# Nanobody substitutions at the interface with a tail fiber assembly protein

The target is a tail fiber assembly protein from Enterobacterales.

Target sequence: MRRTYTSDELTAQAEREKQSLLAEATKAISPLQDAVELGMATPEEESALKEWKIYRALLNRVDTSLGAAVVWPTPAASSAR

Starting nanobody, numbered sequentially along the chain: QVQLQESGGGLVQPGGSLRLSCAASGSISSKAIVGWYRQTPGNQRELVATIFPGNLTDYADSLKGRFTISRENAENTVYLQMNSLKPEDTAIYYCKYGFFDSSGRWRDYWGQGTQVTVSS

Structure prediction before any mutation:
Amino acid sequence: MRRTYTSDELTAQAEREKQSLLAEATKAISPLQDAVELGMATPEEESALKEWKIYRALLNRVDTSLGAAVVWPTPAASSAR
Amino acid sequence: QVQLQESGGGLVQPGGSLRLSCAASGSISSKAIVGWYRQTPGNQRELVATIFPGNLTDYADSLKGRFTISRENAENTVYLQMNSLKPEDTAIYYCKYGFFDSSGRWRDYWGQGTQVTVSS
């Protein structure tokens, strides 16, 4: 009998991935945010901060209840929600 | 040292398609944020598309549905598929890789650019 994942297991996998990516984005943002707030950021660091914040915002909008059907957001593709 | 080489530009008719490639060599982080930009004479570079870690993407609103950014991590290459090309898409296209280097500093690296010309 072939083992398949349940809907709940697939949802849990998607949620773990989302949280991992959010944590990574927050780690990248923290030093960039500090540099900008202190007036120490280079132009490249200011741009990077904006890019990472856009990324974190997109991640927060991912609907993990879709499990294996989770579609990581792209403007050119329909989101499965 | 990081080097980026864009390719795939050229002359194409309106409604046509091109696929741009950006091949990267050197010490590249798997956590890089990669963008495609374009520039016409006398104007600032305009962001076209971005691909983030985990292959999340974001596009300029005016280009939605026509352009697709993708990444081949095994070869350190990022692509821009451009469909339904219009004369206003004529520009030099640049790729940019940004990431934290081994010293923990954020660094941007730019390619040399590839010309795309859409003309009848």
């Amino acid at each position: 009998m072939r083992r398949t994942y349940t809907s709940d297991e697939l949802t849990a996998q998607a949620e773990r991935e989302k949280q991992s990516l959010l944590a990574e984005a927050t780690k990248a943002i923290s030093p960039l945010q500090d540099a900008v707030e202190l007036g120490m950021a280079t132009p490249e660091e200011e741009s990077a901060l904006k890019e990472w914040k856009i990324y974190r915002a997109l991640l927060n909008r991912v609907d993990t209840s879709l499990g294996a059907a989770v579609v990581w957001p792209t403007p050119a593709a329909s989101s499965a929600r | 040292q990081v080097q980026l080489q864009e390719s795939g530009g050229g002359l194409v008719q309106p409604g046509g398609s091109l696929r741009l490639s950006c091949a990267a060599s050197g010490s590249i982080s798997s956590k890089a944020i990669v963008g495609w930009y374009r520039q016409t004479p006398g104007n600032q570079r305009e962001l076209v598309a971005t691909i983030f870690p985990g292959n999340l993407t974001d596009y300029a609103d005016s280009l939605k549905g026509r352009f697709t950014i993708s990444r081949e991590n095994a070869e350190n290459t990022v692509y821009l598929q451009m469909n339904s090309l219009k004369p206003e898409d004529t520009a030099i296209y640049y790729c940019k890789y940004g990431f934290f280097d081994s010293s923990g500093r954020w660094r941007d690296y730019w390619g040399q650019g590839t010309q795309v010309t859409v003309s009848s």

All structures and binding changes described here are computational predictions, not measurements.

## CDR2 near target L21 and W72

G54Q, in CDR2, may render the binder far more potent at binding the target than the starting design, the initial reference. Glycine only grazes target Y55, whereas glutamine reaches target L21 and W72, probably filling unused space. The pose shifts: binder D58 meets target I54, binder F100 meets target W52, and binder P53 loses its backbone hydrogen bond to target Y55. This variant becomes the reference.

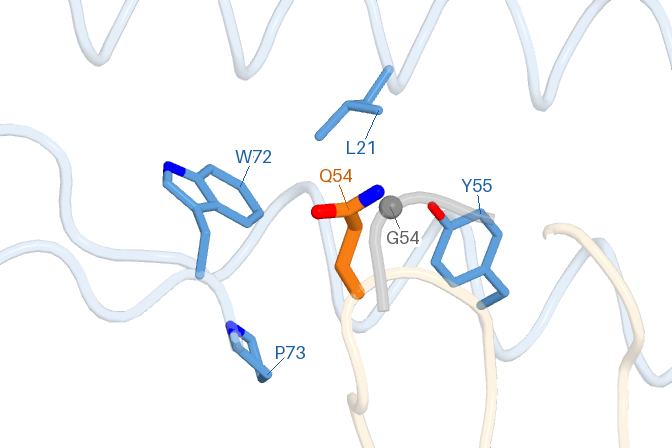
G54Q beside target L21, Y55, W72 and P73, with the old side chain gray, the new one orange and target residues blue. The close-ups each come from a single predicted structure, whose polar contacts are dashed; the description keeps to bonds found in a majority of the models.

## CDR1 and neighboring loops along the target helices

Together, K31W, I33M, T57V and D108N are predicted to make the binder stick more tightly. In CDR1, W31 trades a salt bridge with target E24 for packing against target L21, E24, W52 and Y55. M33 keeps the contacts with target E51 and W52 and adds Y55, which also gains a hydrogen bond from binder Q54.

Like the residues they replace, V57 skims target L58 and N108 rests against target E44. Broader nonpolar packing by CDR1 is a plausible cause, although no substitution is isolated here. All four carry forward into the new reference.

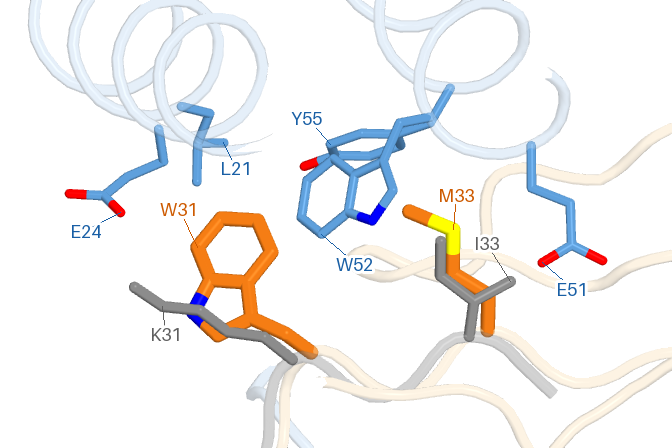
K31W and I33M beside target L21, E24, E51, W52 and Y55.

The combination of M33F, F52Q, P53N and K96L severely compromises predicted affinity, and the variant cannot be placed reliably on the target. In the reference, binder M33, F52 and P53 surround target Y55, while binder K96 forms a salt bridge with target E51. Both the packing and the charge pairing probably suffer.

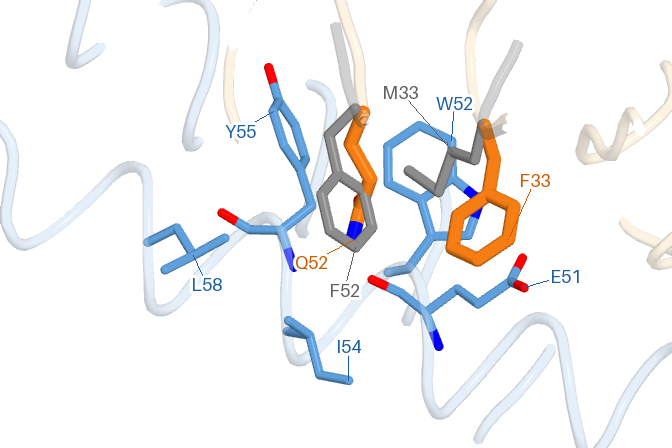
F52Q and M33F overlaid on the reference pose, with target E51, W52, I54, Y55 and L58.

The F52K, L56Y, D58K and W106K form is expected to grip the target far less tightly, and its position is uncertain. In the reference, the three CDR2 residues cover a patch including target I54, Y55, L58 and L59, and W106 in CDR3 lies against target E44, A48 and W52. Charged lysines are probably poor replacements for aromatic rings on these largely nonpolar surfaces.

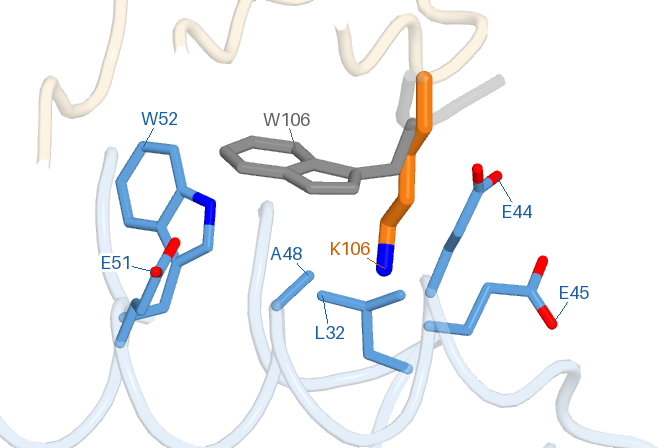
W106K overlaid on the reference pose, with target L32, E44, E45, A48, E51 and W52.

## The surface around target W52

F100K may leave the binder far less potent at binding than the reference. The CDR3 phenylalanine sits against target A28 and W52, whereas lysine finds no lasting partner and the pose shifts. This single substitution suggests that the site needs a hydrophobic side chain.

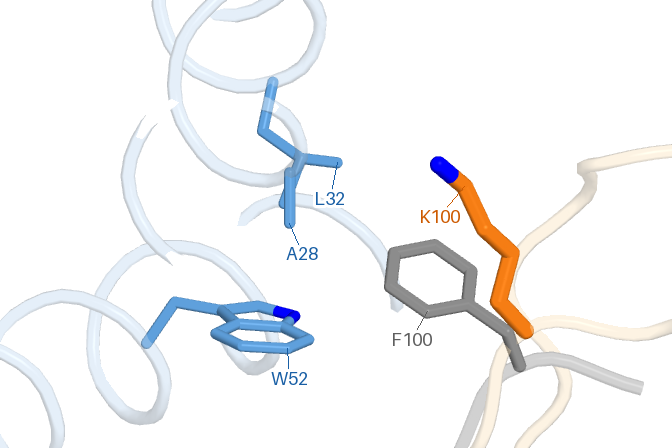
F100K beside target A28, L32 and W52.

Put simply, W31R, M33I, F100E and N108K make the modelled binder stick far less tightly. No dependable arrangement emerges, so the new contacts are unknown. Binder W31 and F100 both touch target W52 in the reference, and replacing them with charged residues plausibly disrupts that aromatic cluster.

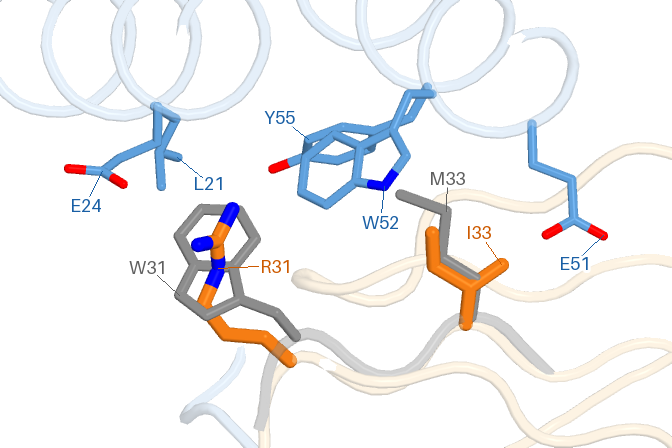
W31R and M33I overlaid on the reference pose, with target L21, E24, E51, W52 and Y55.

The V34P substitution lowers predicted affinity. Neither residue makes sustained contact with the target, so contacts do not explain the loss. Proline restricts the backbone and removes an amide hydrogen, which may disturb the support for neighboring binder M33.

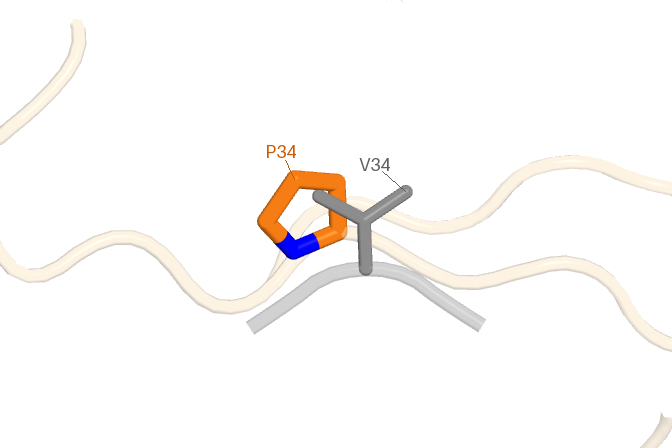
V34P, with no target residue close enough to be drawn.

The W31A, M33I, Q54G and N55D form is computed to hold the target far less tightly. A31 only brushes target E24 and W52, I33 loses target Y55, G54 gives up the glutamine's hydrogen bond and close packing, and D55 leaves target P73.

As the pose shifts, binder P53 regains its contact with target W52 and its backbone hydrogen bond to target Y55, but binder D58 and F100 lose target I54 and W52, respectively. The recovered contacts apparently cannot replace the lost side-chain packing.

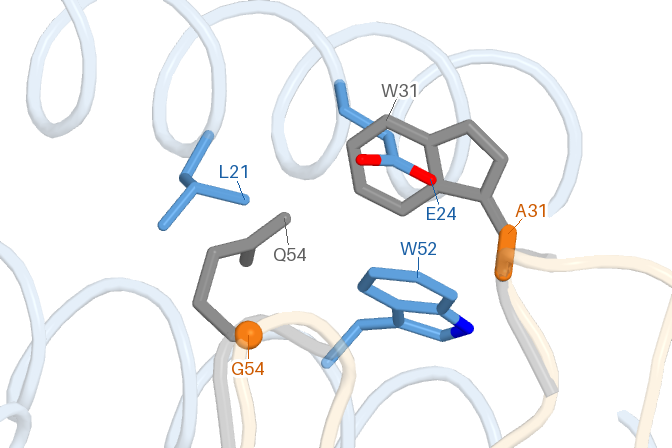
W31A and Q54G beside target L21, E24 and W52, with the reference binder overlaid on the new pose.

## CDR2 and CDR3 near target P73 and A48

S30N, F52Y, N55Y and W106T may together render the binder far less potent at binding, and the variant has no trustworthy placement. In the reference, binder S30 has no stable target contact, F52 lies along the helix bearing target Y55, and N55 touches target P73. Threonine is probably too small to cover the surface under binder W106, but the individual effects cannot be separated here.

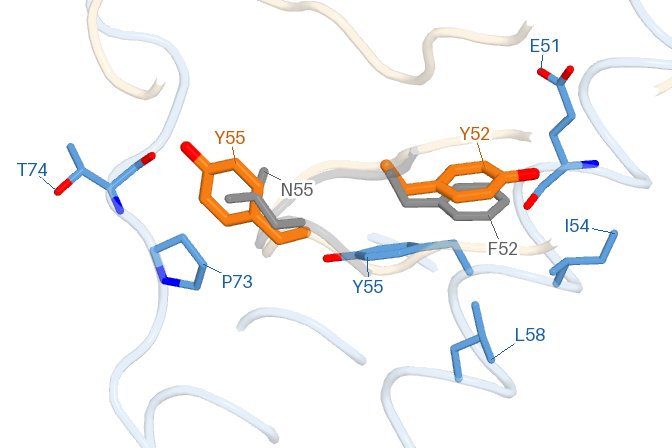
F52Y and N55Y overlaid on the reference pose, with target E51, I54, Y55, L58, P73 and T74.

W106Y alone is predicted to make the binder stick less tightly. Tryptophan spans target E44, A48 and W52, while tyrosine retains only A48. An aromatic ring by itself seems insufficient, and the larger indole probably supplies the necessary reach.

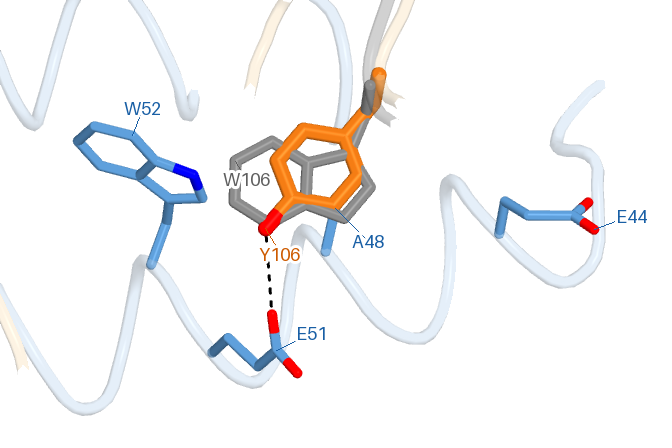
W106Y beside target E44, A48, E51 and W52.

The N55V substitution sharply reduces computed affinity. Asparagine lies against P73 in a target loop, and the valine variant cannot be positioned with confidence. That small contact hardly explains so large a loss. Asparagine may instead support a CDR2 turn that a β-branched residue accommodates poorly.

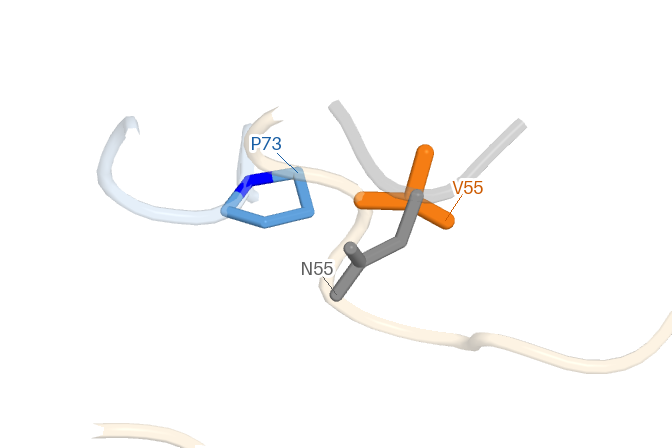
N55V overlaid on the reference pose, with target P73.

## CDR1 and CDR2 around target Y55

The M33L form is expected to grip the target less tightly. Leucine keeps target E51 and W52 but loses Y55. The hydrogen bond from binder framework residue Y37 to target E51 also disappears, as does the contact of binder F100 with target W52. Methionine's longer, unbranched chain seems to reach a ring that both leucine and isoleucine miss.

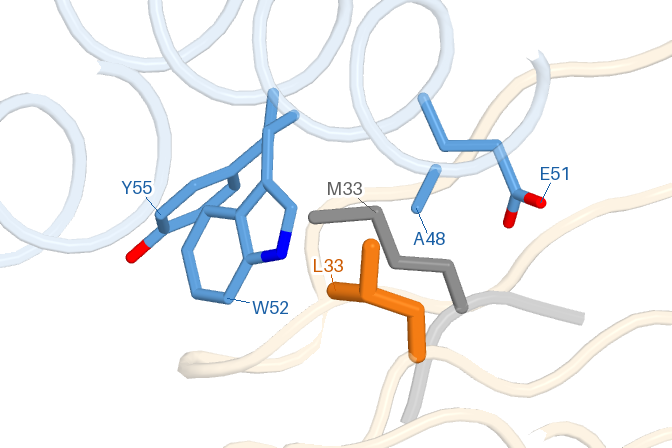
M33L beside target A48, E51, W52 and Y55.

P53N, L56K, D58T and R105K may make the binder far less potent at binding than the reference, with no well-defined bound position. In the reference, P53 touches target Y55, L56 covers target Y55, L58 and L59, D58 meets target I54, and R105 only skims target T42. Placing a charge on the leucine patch and removing a loop-stiffening proline are both plausible costs.

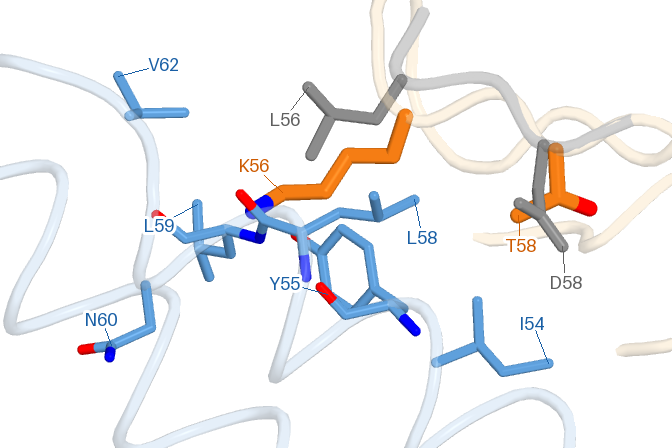
L56K and D58T overlaid on the reference pose, with target I54, Y55, L58, L59, N60 and V62.

Put simply, W31H makes the modelled binder stick less tightly. Tryptophan's broad contact with target L21, E24, W52 and Y55 shrinks to a glancing one with E24, and the pose shifts. The smaller, more polar ring apparently cannot bridge the two target helices.

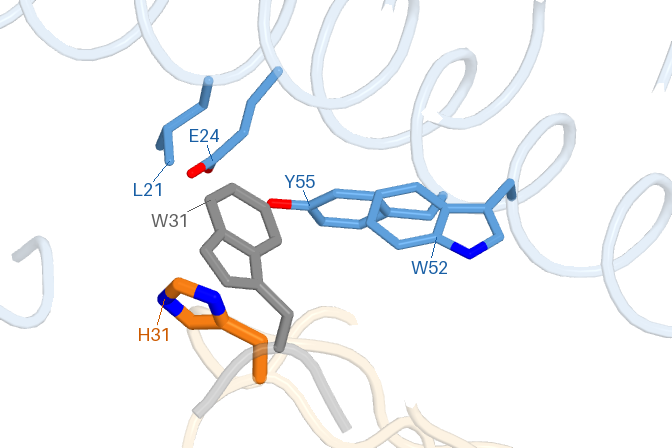
W31H beside target L21, E24, W52 and Y55.

Combining W31I, M33I, Q54P and N55G greatly compromises predicted affinity. I31 and G55 make no persistent target contact, and I33 keeps only target W52. P54 rests against target L21 and Y55 but lacks the glutamine's hydrogen bond. In the shifted pose, binder P53, D58 and F100 lose target Y55, I54 and W52, respectively, suggesting that the disruption spreads across the interface.

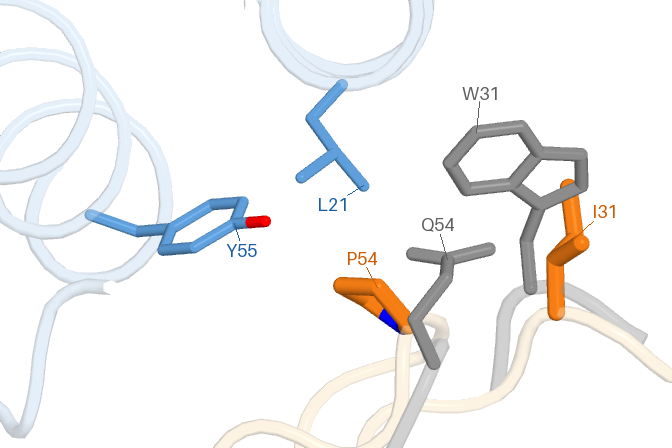
W31I and Q54P beside target L21 and Y55, with the reference binder overlaid on the new pose.

## The acidic surface at target E44 and E51

The K96V form is computed to grip the target far less tightly and has no reliable placement. Valine cannot reproduce the salt bridge between this CDR3 lysine and target E51. The charge pair therefore appears to be an anchor, although an effect on CDR3 shape is also possible.

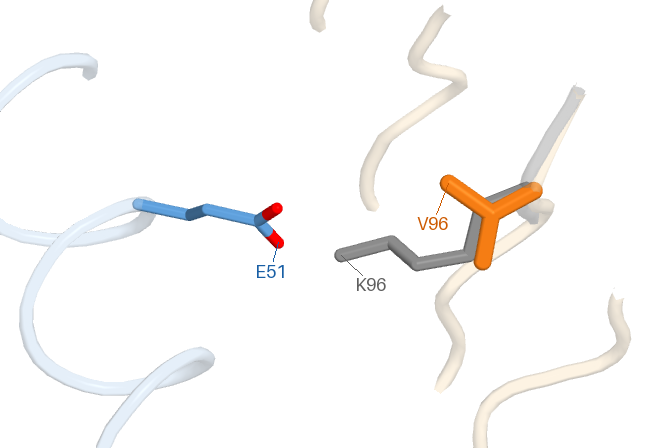
K96V overlaid on the reference pose, with target E51.

N108R may render the binder far less potent at binding the target. Arginine replaces simple packing against target E44 with a salt bridge, while binder Y37 loses its hydrogen bond to target E51. These changes do not readily explain the size of the loss, but they show that an added charge pair need not improve a prediction.

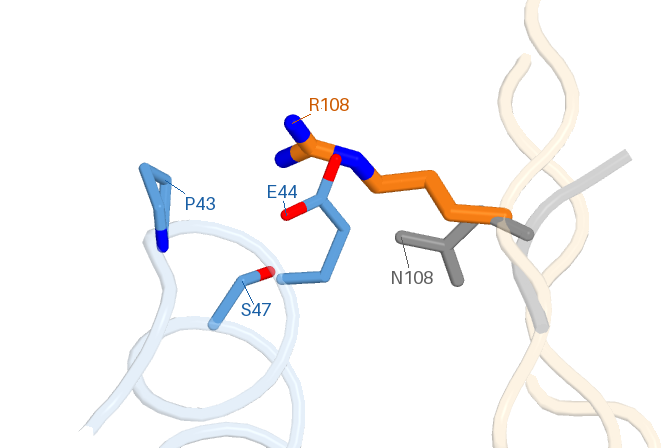
N108R beside target P43, E44 and S47.

With N108I, the binder is predicted to stick about as tightly as before. Isoleucine keeps the contact with target E44, and binder K96 gains a hydrogen bond to target S47. Binder Y37 again loses its bond to target E51, so that loss alone is unlikely to explain the arginine result. The reference retains N108.

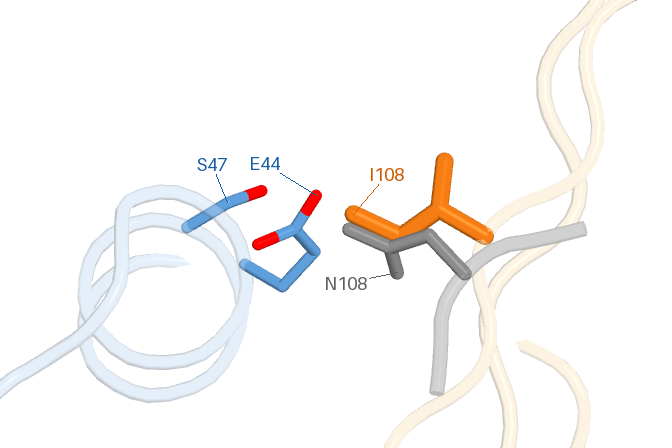
N108I beside target E44 and S47.

The F52Y substitution leaves predicted affinity essentially unchanged. Like phenylalanine, tyrosine covers target E51, I54, Y55 and L58, although binder Y37 and N108 lose their links to target E51 and E44, respectively. This tolerance suggests that the earlier loss with S30N, F52Y, N55Y and W106T arises from the other substitutions or from the combination. The reference retains F52.

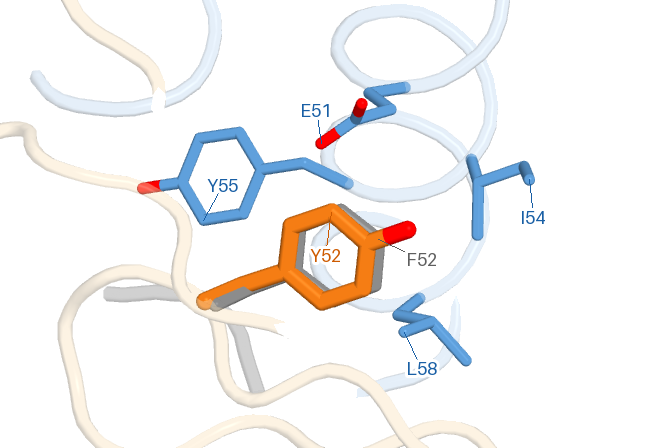
F52Y beside target E51, I54, Y55 and L58.

## The complete interface

The best design carries G54Q, K31W, I33M, T57V and D108N. It is predicted to bind far better than the starting nanobody, and its interface is modelled with moderate confidence.

Final sequence: QVQLQESGGGLVQPGGSLRLSCAASGSISSWAMVGWYRQTPGNQRELVATIFPQNLVDYADSLKGRFTISRENAENTVYLQMNSLKPEDTAIYYCKYGFFDSSGRWRNYWGQGTQVTVSS

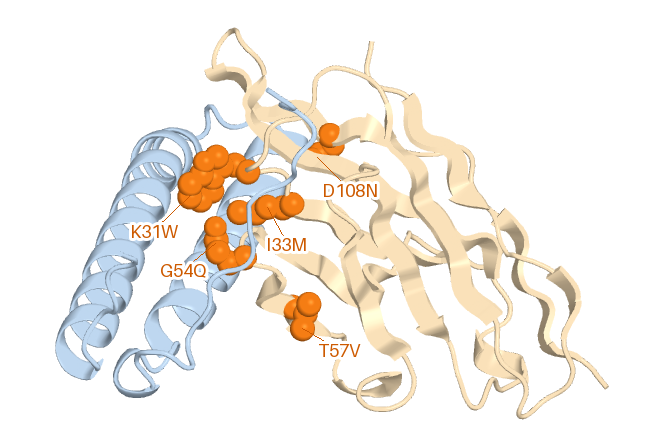
The final complex, with the target pale blue, the binder pale orange and side chains that differ from the start shown as orange spheres.

The predictions favor a binder that covers the helical surface around target W52 and Y55 with large, mostly nonpolar side chains. Single substitutions support tryptophan at binder positions 31 and 106, methionine at 33 and phenylalanine at 100, while position 52 accepts phenylalanine or tyrosine. Evidence for keeping binder P53, L56 and D58 is weaker because they change only in combinations.

The favored polar residues on the binder are Q54, which reaches target L21 and W72 and hydrogen-bonds to Y55, N55 beside target P73, and K96 paired with target E51. Binder position 108 accepts neutral asparagine or isoleucine. The predictions disfavor smaller rings at 31 and 106, branched side chains at 33, proline at 34, valine at 55 or 96, charge at 100, and arginine at 108, even with an acidic target residue within reach.